# Designing an antibody Fv against a STAS/SEC14 domain-containing protein

The target is a STAS/SEC14 domain-containing protein from Paenibacillus.

Target sequence: MSSNTVIEIDKAKKVVHAVLDGFPAPDAAAKTLQNYNNIVGGIDAKEYSLLIDCAKMGVFQPESVPALEKLFKLYMETGFKHVVFVNPTNTVAAMQLRRIARGVQGFTGQFVDSAEKAWEVCAK

Starting Fv, numbered sequentially along each chain: VH: EVQLVQSGAEVKKPGSSVKVSCKASGYTFTSYMIHWVRQAPGQGLEWIGYIYPKNGKTKYAQKFQGRVTLTSDKSTSTAYMELSSLRSEDTAVYYCARAERSEAPFDVWGQGTTVTVSS VL: DIQMTQSPSSLSASVGDRVTITCRASEHVDEWLSWYQQKPGKVPKLLIYNADTLKEGVPSRFSGSGSGTDFTLTISSLQPEDVATYYCQHDFNEPWTFGQGTRLEIK

Backbone model:
């Protein structure tokens, strides 16, 4: 139940597609970071979009905030063409994620309410 | 002191283009977004778009898509807004404004640049 | 687009009066609302962000409240230098729209 849930590359559409379920666990953070770095190290990130599907993400505790802030900062620093998040369906979780984004200097991610809209953003 | 200083007033004919500059000082230019907002005579404020100088990322309000281009020059700490196919309803004061993100709030504003479009 | 409607469009009040200005969003915007002051012939100045957070350097007679769709800017004791047009702005979903403004004058 962490950010190391499925991450895959769609080379035809030039999208890195991540699905984040549950909530981040600190002990899984190193594996998630390694997997992310391996994937983005193999592409020219400026040519790709990052799609982060948070639809099934649950409400998370304050202890998870530093890990999510670090992850969002890494997403912004990687240099993707677009970074787009699918809002959690849980409205409290959606508000929590938006508040994390507001704590990240240089945040340019876009939040949308469906995967369909997220893929449309990535196609632009 | 954080400052945004804009280029001077412009008088333009319909169908032409205008390019407004916004020179930043007193902070790390590449760490903040520059947003553009306009105010027609006697009217309210209207958001146009932003640029992130760090990487050149831009976003435009749908109303301006296709007519506006935002650029920046890191070496001179200057942002630019170019608006093409000018119409009389584009007559306005154009502001640049600084923000930490692609969203509000806009914490520092330039002095404004008056653009008049008349035949 | 989310529409921001301010009330009243204009008002006159006396020095020392408590002044309230409201802003209504056409859709829920959580707390993501800012207030700006624009004095005649001057540039807009940020007063309040995140609905109720006062920007550093802004006099404490200014306050903001609300969430969701209904927001209020309050001046607890009006001063002569508060003559301005006040604008609300949401930043929940693009575009970041402004209210049409409230012009405040001294009687």
């Amino acid at each position: 139940m962490s950010s190391n849930t499925v991450i895959e590359i769609d080379k035809a559409k030039k999208v890195v597609h991540a699905v984040l379920d549950g909530f981040p666990a600190p002990d899984a953070a190193a594996k998630t970071l390694q997997n992310y770095n391996n994937i983005v190290g193999g592409i020219d990130a400026k040519e790709y979009s990052l799609l982060i599907d948070c639809a099934k993400m649950g409400v998370f505790q304050p202890e998870s905030v530093p890990a999510l802030e670090k992850l969002f900062k890494l997403y912004m620093e990687t240099g993707f063409k677009h970074v787009v998040f699918v809002n959690p369906t849980n409205t409290v979780a959606a508000m929590q994620l938006r508040r994390i984004a507001r704590g990240v200097q240089g945040f340019t991610g876009q939040f949308v309410d469906s995967a369909e809209k997220a893929w449309e953003v990535c196609a632009k | 002191e954080v400052q945004l200083v804009q280029s001077g007033a412009e008088v333009k004919k319909p169908g032409s283009s205008v390019k407004v500059s916004c020179k930043a000082s007193g902070y790390t230019f590449t760490s903040y977004m520059i947003h553009w907002v306009r105010q027609a005579p006697g009217q309210g404020l209207e958001w146009i778009g932003y640029i992130y100088p760090k990487n050149g990322k831009t976003k435009y309000a749908q109303k301006f898509q296709g007519r506006v281009t935002l650029t920046s020059d890191k070496s001179t700490s200057t942002a630019y807004m170019e608006l093409s196919s000018l119409r009389s309803e584009d007559t306005a004061v154009y502001y640049c404004a600084r923000a930490e993100r692609s969203e509000a709030p806009f914490d520092v504003w330039g002095q404004g640049t008056t653009v008049t479009v008349s035949s | 687009d989310i529409q921001m409607t301010q009330s009243p469009s204009s008002l006159s009040a006396s020095v020392g009066d408590r002044v309230t200005i409201t802003c209504r969003a056409s859709e829920h915007v959580d707390e993501w609302l800012s207030w700006y002051q624009q004095k005649p012939g001057k540039v807009p100045k940020l007063l309040i962000y995140n609905a109720d957070t006062l920007k550093e350097g802004v006099p404490s007679r200014f306050s903001g409240s609300g969430s969701g769709t209904d927001f209020t800017l309050t001046i607890s004791s009006l001063q002569p230098e508060d003559v301005a047009t006040y604008y609300c702005q949401h930043d929940f979903n693009e575009p970041w729209t402004f209210g049409q403004g409230t012009r405040l004058e001294i009687k």

All structures and outcomes here are computed rather than measured, with each effect reflecting how a structure prediction model rates the interface.

## The loops facing target residues Arg98 to Thr108

What does VL Trp32Phe do in CDR-L1?

Prediction: Predicted affinity decreases sharply from that of the starting design, which is the first reference. The tryptophan lies against target Arg98, Arg99 and Arg102, whereas the phenylalanine candidate cannot be placed reliably. A single ring probably offers too little surface for these long, flat-tipped side chains.

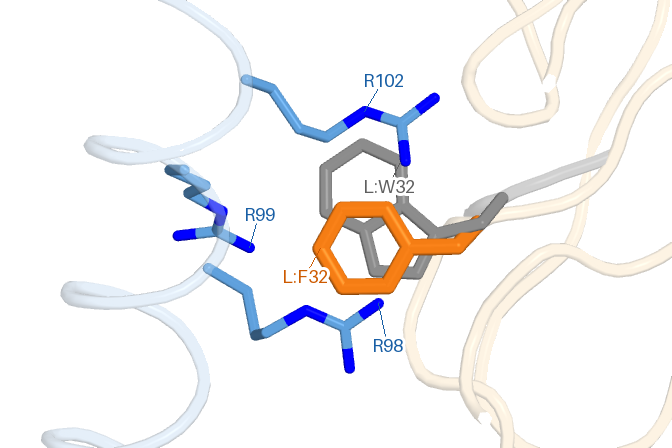
VL Trp32Phe beside target Arg98, Arg99 and Arg102, with the old side chain gray, the new one orange and target residues blue. Each close-up shows one of several predicted models, with close polar atoms joined by dashes; the text counts only contacts that most of the models share.

How does VH Tyr32Arg fare in CDR-H1?

Prediction: This candidate ranks far worse. The tyrosine only grazes target Gln105, yet with arginine the model finds no convincing complex. So slight a contact does not explain so large a loss.

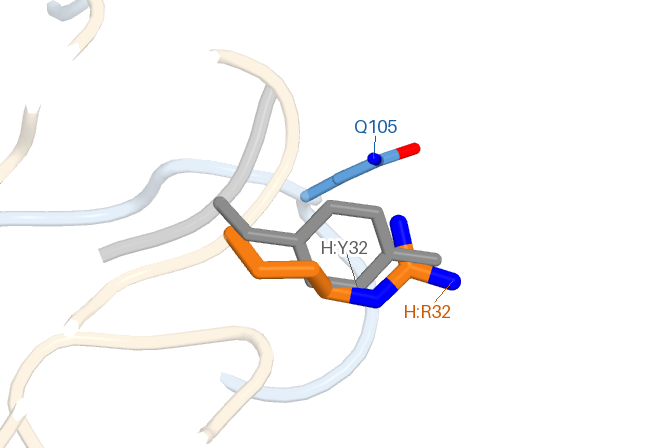
VH Tyr32Arg near target Gln105.

What follows from VH Arg101Ile in CDR-H3?

Prediction: The substitution is predicted to be strongly deleterious. Despite their like charges, the VH arginine rests against target Arg102 and hydrogen-bonds to its backbone, while also touching target Phe107. Isoleucine leaves the binding mode uncertain, perhaps because it has neither the reach nor the hydrogen-bonding tip.

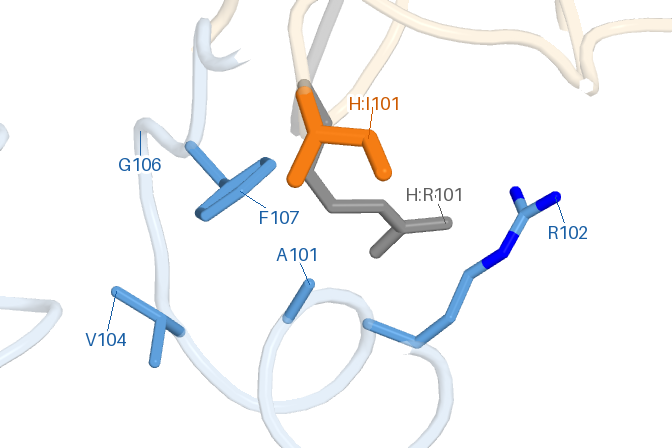
VH Arg101Ile with target Arg102, Val104 and Phe107.

What is the effect of VH Ser102Pro, one position along?

Prediction: Predicted binding is much weaker. The serine shares a main-chain hydrogen bond with target Phe107 and sits against target Thr108. Proline, which yields no dependable pose, has no amide hydrogen and restricts the backbone, so it may disturb this close fit.

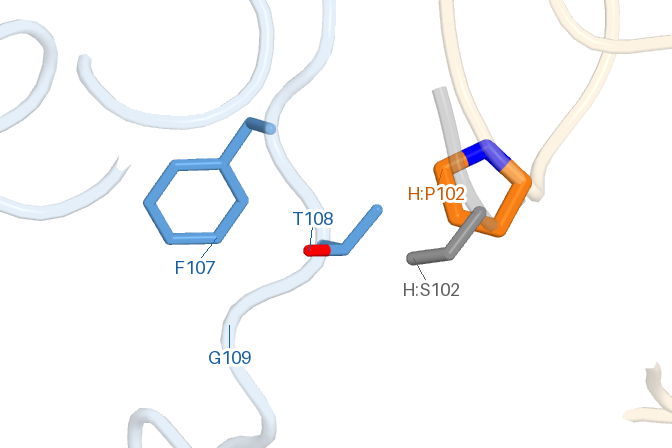
VH Ser102Pro alongside target Phe107, Thr108 and Gly109.

And VH Ser102Thr at the same site?

Prediction: By the model, this candidate is far less likely to bind. Threonine keeps the hydroxyl, but the serine's contacts with target Phe107 and Thr108 give way to an unresolved arrangement. Together with proline, this suggests that the site needs a small, unbranched residue.

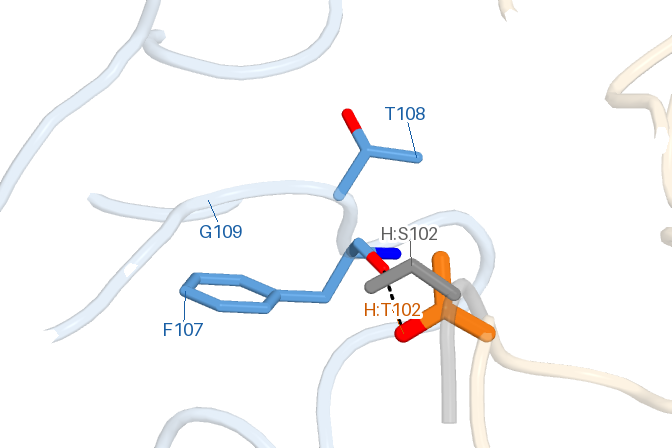
VH Ser102Thr facing target Phe107, Thr108 and Gly109.

How does VH Arg101Tyr compare with the reference?

Prediction: It ranks far worse. Tyrosine can both stack and hydrogen-bond, but no trustworthy interface replaces the arginine's contacts with target Arg102 and Phe107. As with isoleucine, the missing feature may be a flexible chain that carries a donor to the target backbone.

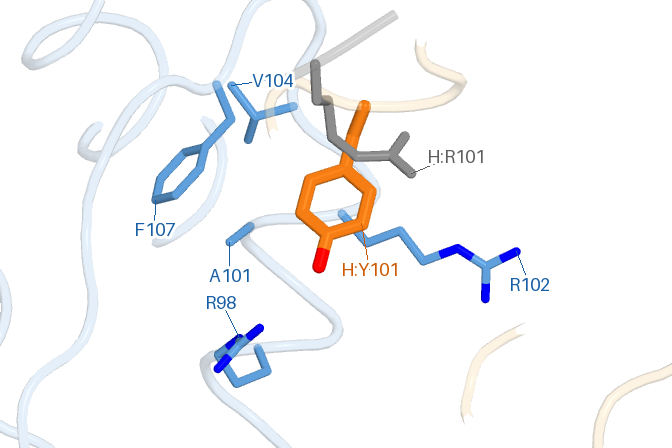
VH Arg101Tyr among target Arg98, Arg102 and Phe107.

What does VL Asn50Gly do in CDR-L2?

Prediction: Predicted affinity decreases greatly. The asparagine merely brushes target Arg102, and the glycine candidate has no well-defined position on the target. Glycine might loosen the loop, but the contacts alone do not account for the result.

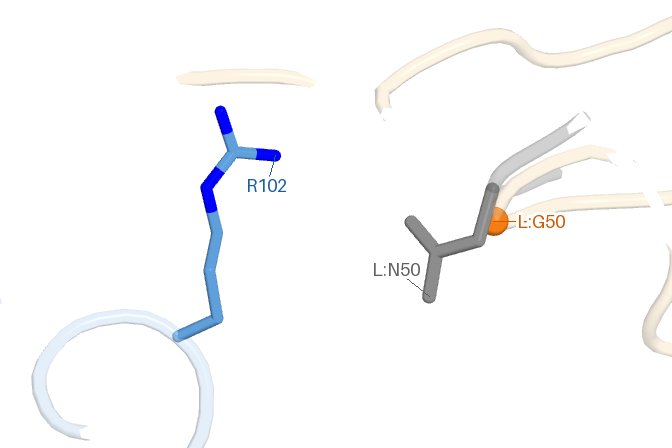
VL Asn50Gly near target Arg102.

## The patches around target Thr108 and Arg98

What is the effect of VH Met33Leu in CDR-H1?

Prediction: Predicted binding is much stronger, and this candidate becomes the reference. Leucine touches target Gly106 and Thr108, just as methionine does. Elsewhere, hydrogen bonds appear from VH Lys57 to the backbone of target Thr108 and from VL Asn93 to target Arg98. The shorter, less flexible hydrophobic side chain may let the surrounding loops settle more snugly.

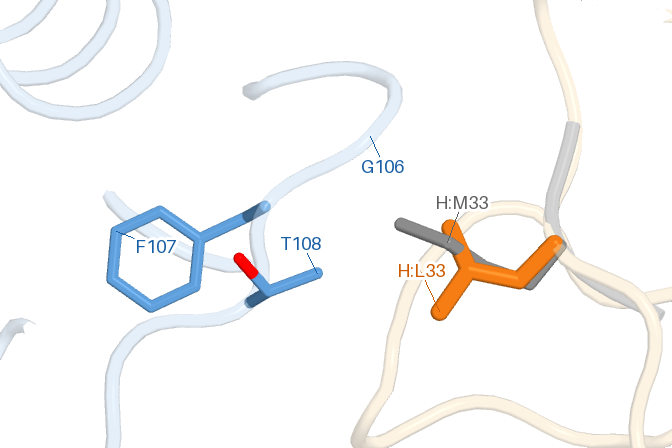
VH Met33Leu against target Gly106, Phe107 and Thr108.

How does VL Phe92Asp fare in CDR-L3?

Prediction: It ranks worse than the new reference. Aspartate keeps the main-chain hydrogen bond to target Arg98 and trades the ring's packing on that residue for a salt bridge. VH Lys54 also pairs with target Glu77, while VL Asn93 loses its bond to target Arg98. The added charge pairs apparently do not repay the lost contacts.

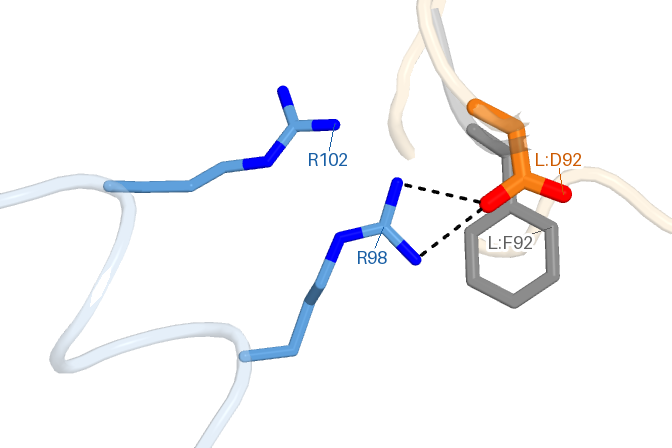
VL Phe92Asp with target Arg98 and Arg102.

What follows from VH Tyr50Asn in CDR-H2?

Prediction: A large decrease in predicted affinity follows. The tyrosine leans on target Thr108, while asparagine makes no lasting contact, probably because it is too short. VH Tyr52 picks up contact with that threonine, but VH Lys57 leaves it for the backbone of target Phe80 and Lys81.

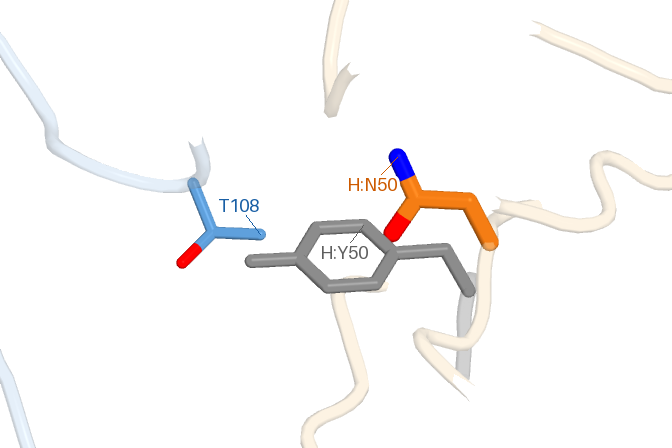
VH Tyr50Asn beside target Thr108.

What does VH Ser102Lys do in CDR-H3?

Prediction: The substitution is predicted to be highly deleterious. In this reference, the serine bonds to the backbone of target Phe107 through both its main chain and its hydroxyl, and still touches target Thr108. Lysine gives no credible complex, again consistent with a tight space suited to serine.

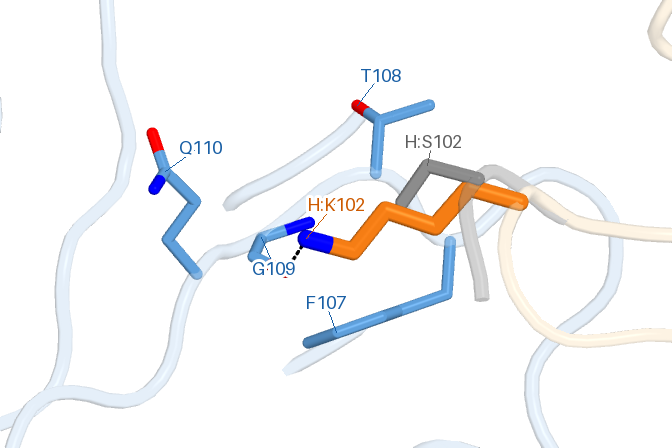
VH Ser102Lys along target Phe107, Thr108, Gly109 and Gln110.

## CDR-H3 and the surrounding loops

How does VH Glu100Ser fare in CDR-H3?

Prediction: Predicted affinity increases, so the substitution joins VH Met33Leu in the reference. The glutamate lies against target Gln105 and shares a main-chain hydrogen bond with target Gly106. Serine has no persistent target contact, and the Fv shifts its pose.

VH Tyr32 now rests on target Gln105, VH Tyr50 hydrogen-bonds to target Thr108, and VH Tyr52 moves from target Gly106 to Glu77. VH Lys57 gives up its hydrogen bonds to target Thr108. The benefit therefore seems indirect, with the smaller, uncharged residue allowing a better overall fit.

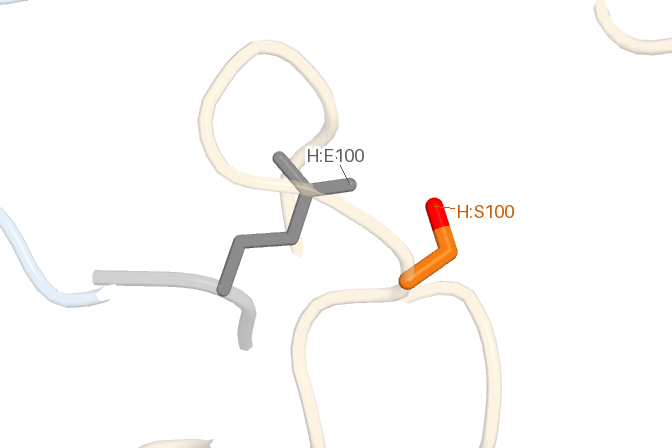
VH Glu100Ser, with the old binder laid onto the new pose and no target residue near enough to be drawn.

What is the effect of VH Lys57Trp in CDR-H2?

Prediction: By the model, binding becomes far less likely. The lysine's hydrogen bond to the backbone of target Phe80 is replaced by ring contact with target Gly79. Packing is also lost between VH Tyr32 and target Gln105, VH Leu33 and target Thr108, and VH Tyr52 and target Glu77. The lysine's bond may help hold VH in place.

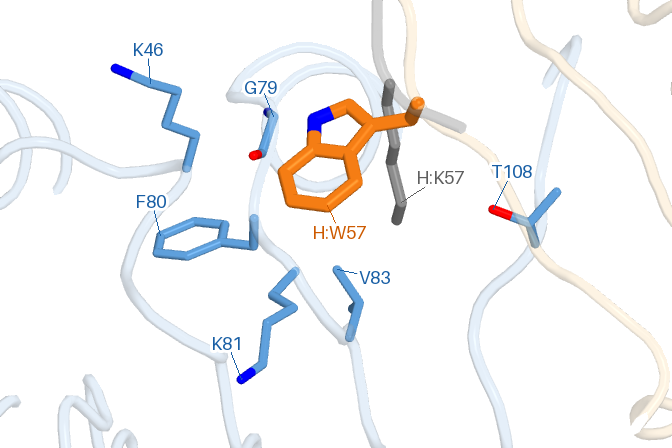
VH Lys57Trp near target Gly79, Phe80 and Lys81.

What follows from VL Phe92Glu in CDR-L3?

Prediction: Predicted binding is far weaker. In the shifted pose the phenylalanine nestles against target Arg98 and Phe111, and with glutamate the model cannot settle on a placement. Both acidic substitutions lose ground here, suggesting that aromatic surface matters more than a charge complementary to the arginine.

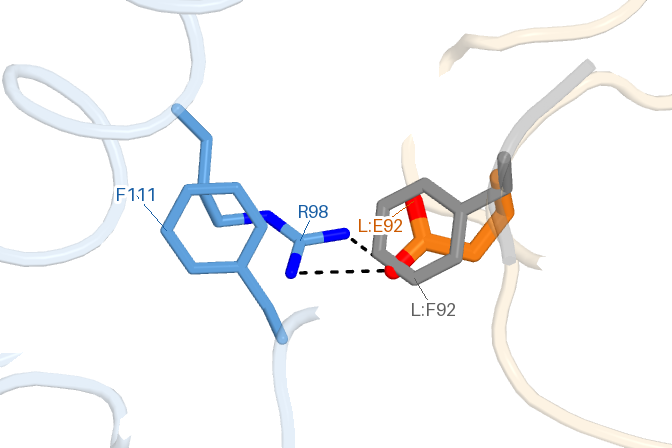
VL Phe92Glu beside target Arg98 and Phe111.

What does VH Ser31Gln do in CDR-H1?

Prediction: It is predicted to be neutral, and the reference keeps its serine. Either residue hydrogen-bonds to target Gln105 through its own main chain, which probably explains why the side chain makes little difference.

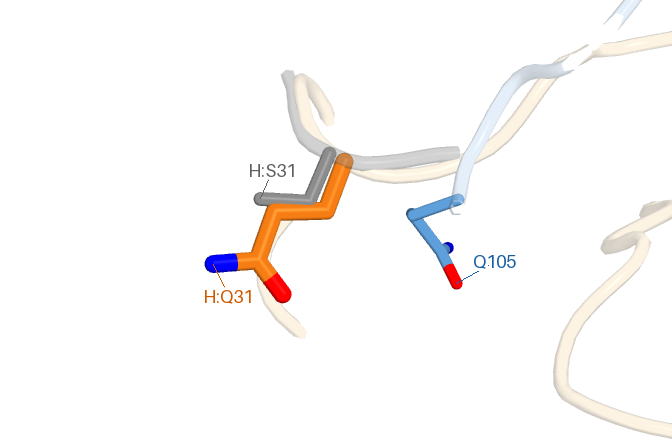
VH Ser31Gln next to target Gln105.

How does VL Glu94Gln in CDR-L3 compare with the reference?

Prediction: The candidate ranks about the same and is not carried forward. Glutamate only skims target Thr108 and Gln110, whereas glutamine hydrogen-bonds to the backbone of target Thr108. The new bond may do little more than replace one with water.

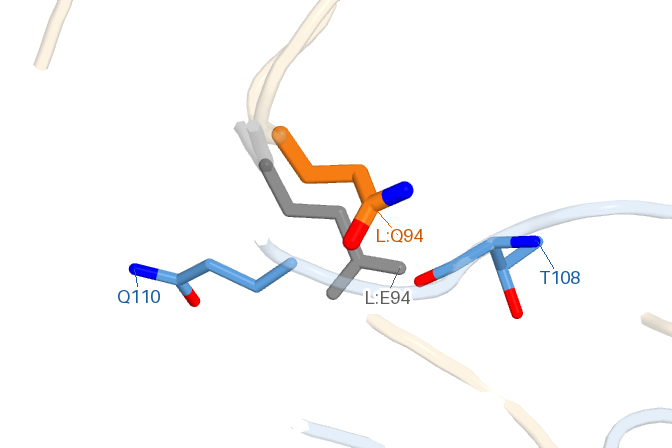
VL Glu94Gln with target Thr108 and Gln110.

What is the effect of VH Lys57Glu in CDR-H2?

Prediction: Predicted affinity decreases steeply. Glutamate's side chain cannot donate the hydrogen bond that lysine makes to the backbone of target Phe80, and no reliable pose emerges. Taken with tryptophan, this points to a need for a slender, positively charged donor.

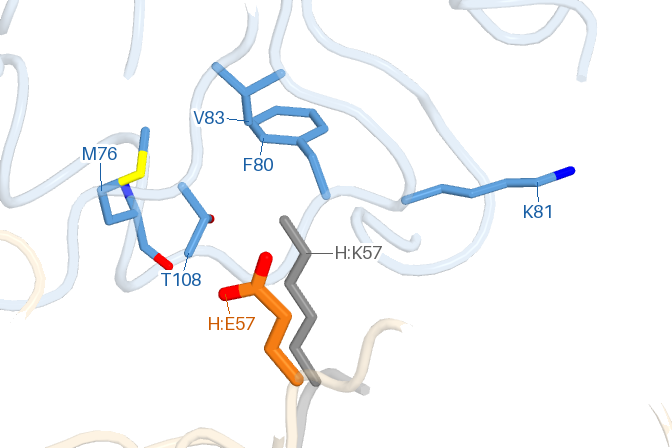
VH Lys57Glu laid onto the earlier design's pose, near target Met76, Phe80 and Lys81.

## The whole interface

The best design carries VH Met33Leu/Glu100Ser with VL unchanged. It ranks far better than the starting design, and its interface is predicted with confidence.

Final sequence: VH: EVQLVQSGAEVKKPGSSVKVSCKASGYTFTSYLIHWVRQAPGQGLEWIGYIYPKNGKTKYAQKFQGRVTLTSDKSTSTAYMELSSLRSEDTAVYYCARASRSEAPFDVWGQGTTVTVSS VL: DIQMTQSPSSLSASVGDRVTITCRASEHVDEWLSWYQQKPGKVPKLLIYNADTLKEGVPSRFSGSGSGTDFTLTISSLQPEDVATYYCQHDFNEPWTFGQGTRLEIK

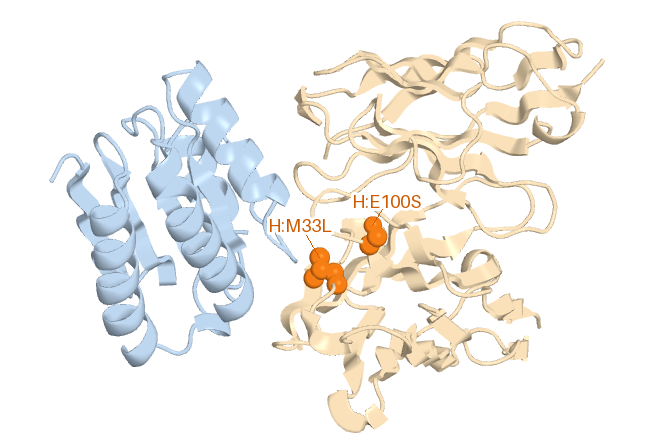
The whole final complex, with the target pale blue, the binder pale orange and the side chains of VH Met33Leu/Glu100Ser as orange spheres.

What does this target want from a binder?

At the target's arginine-rich helix, the predictions favor aromatic rings flanked by acidic residues. VL Trp32 and Phe92 cover target Arg98 and Phe111, with the tryptophan also reaching target Arg102. VL Asp30, Glu31 and Asp91 form salt bridges with target Arg98, Arg99 and Arg102, respectively, although these acids are not varied. VL Asn50 adds a hydrogen bond to target Arg102.

Around target Thr108, the predictions favor a compact hydrophobic leucine at VH 33 and a tyrosine at VH 50, with a small serine at VH 100 apparently permitting the preferred pose. In that pose, VH Tyr32 meets target Gln105, VH Tyr52, Lys54 and Asn55 gather around target Glu77, and VH Lys57 reaches the backbone of target Phe80. VH 31 and VL 94 each tolerate glutamine.

The predictions argue against shrinking VL Trp32, VL Asn50 or VH Tyr50, making VL 92 acidic, placing arginine at VH 32, or exchanging VH Lys57 for a bulky ring or an acid. They also favor keeping VH Arg101 and Ser102, though that evidence comes from before the pose shifts. Overall, the model prefers preserving aromatic packing and fit to adding a salt bridge or hydrogen bond at their expense.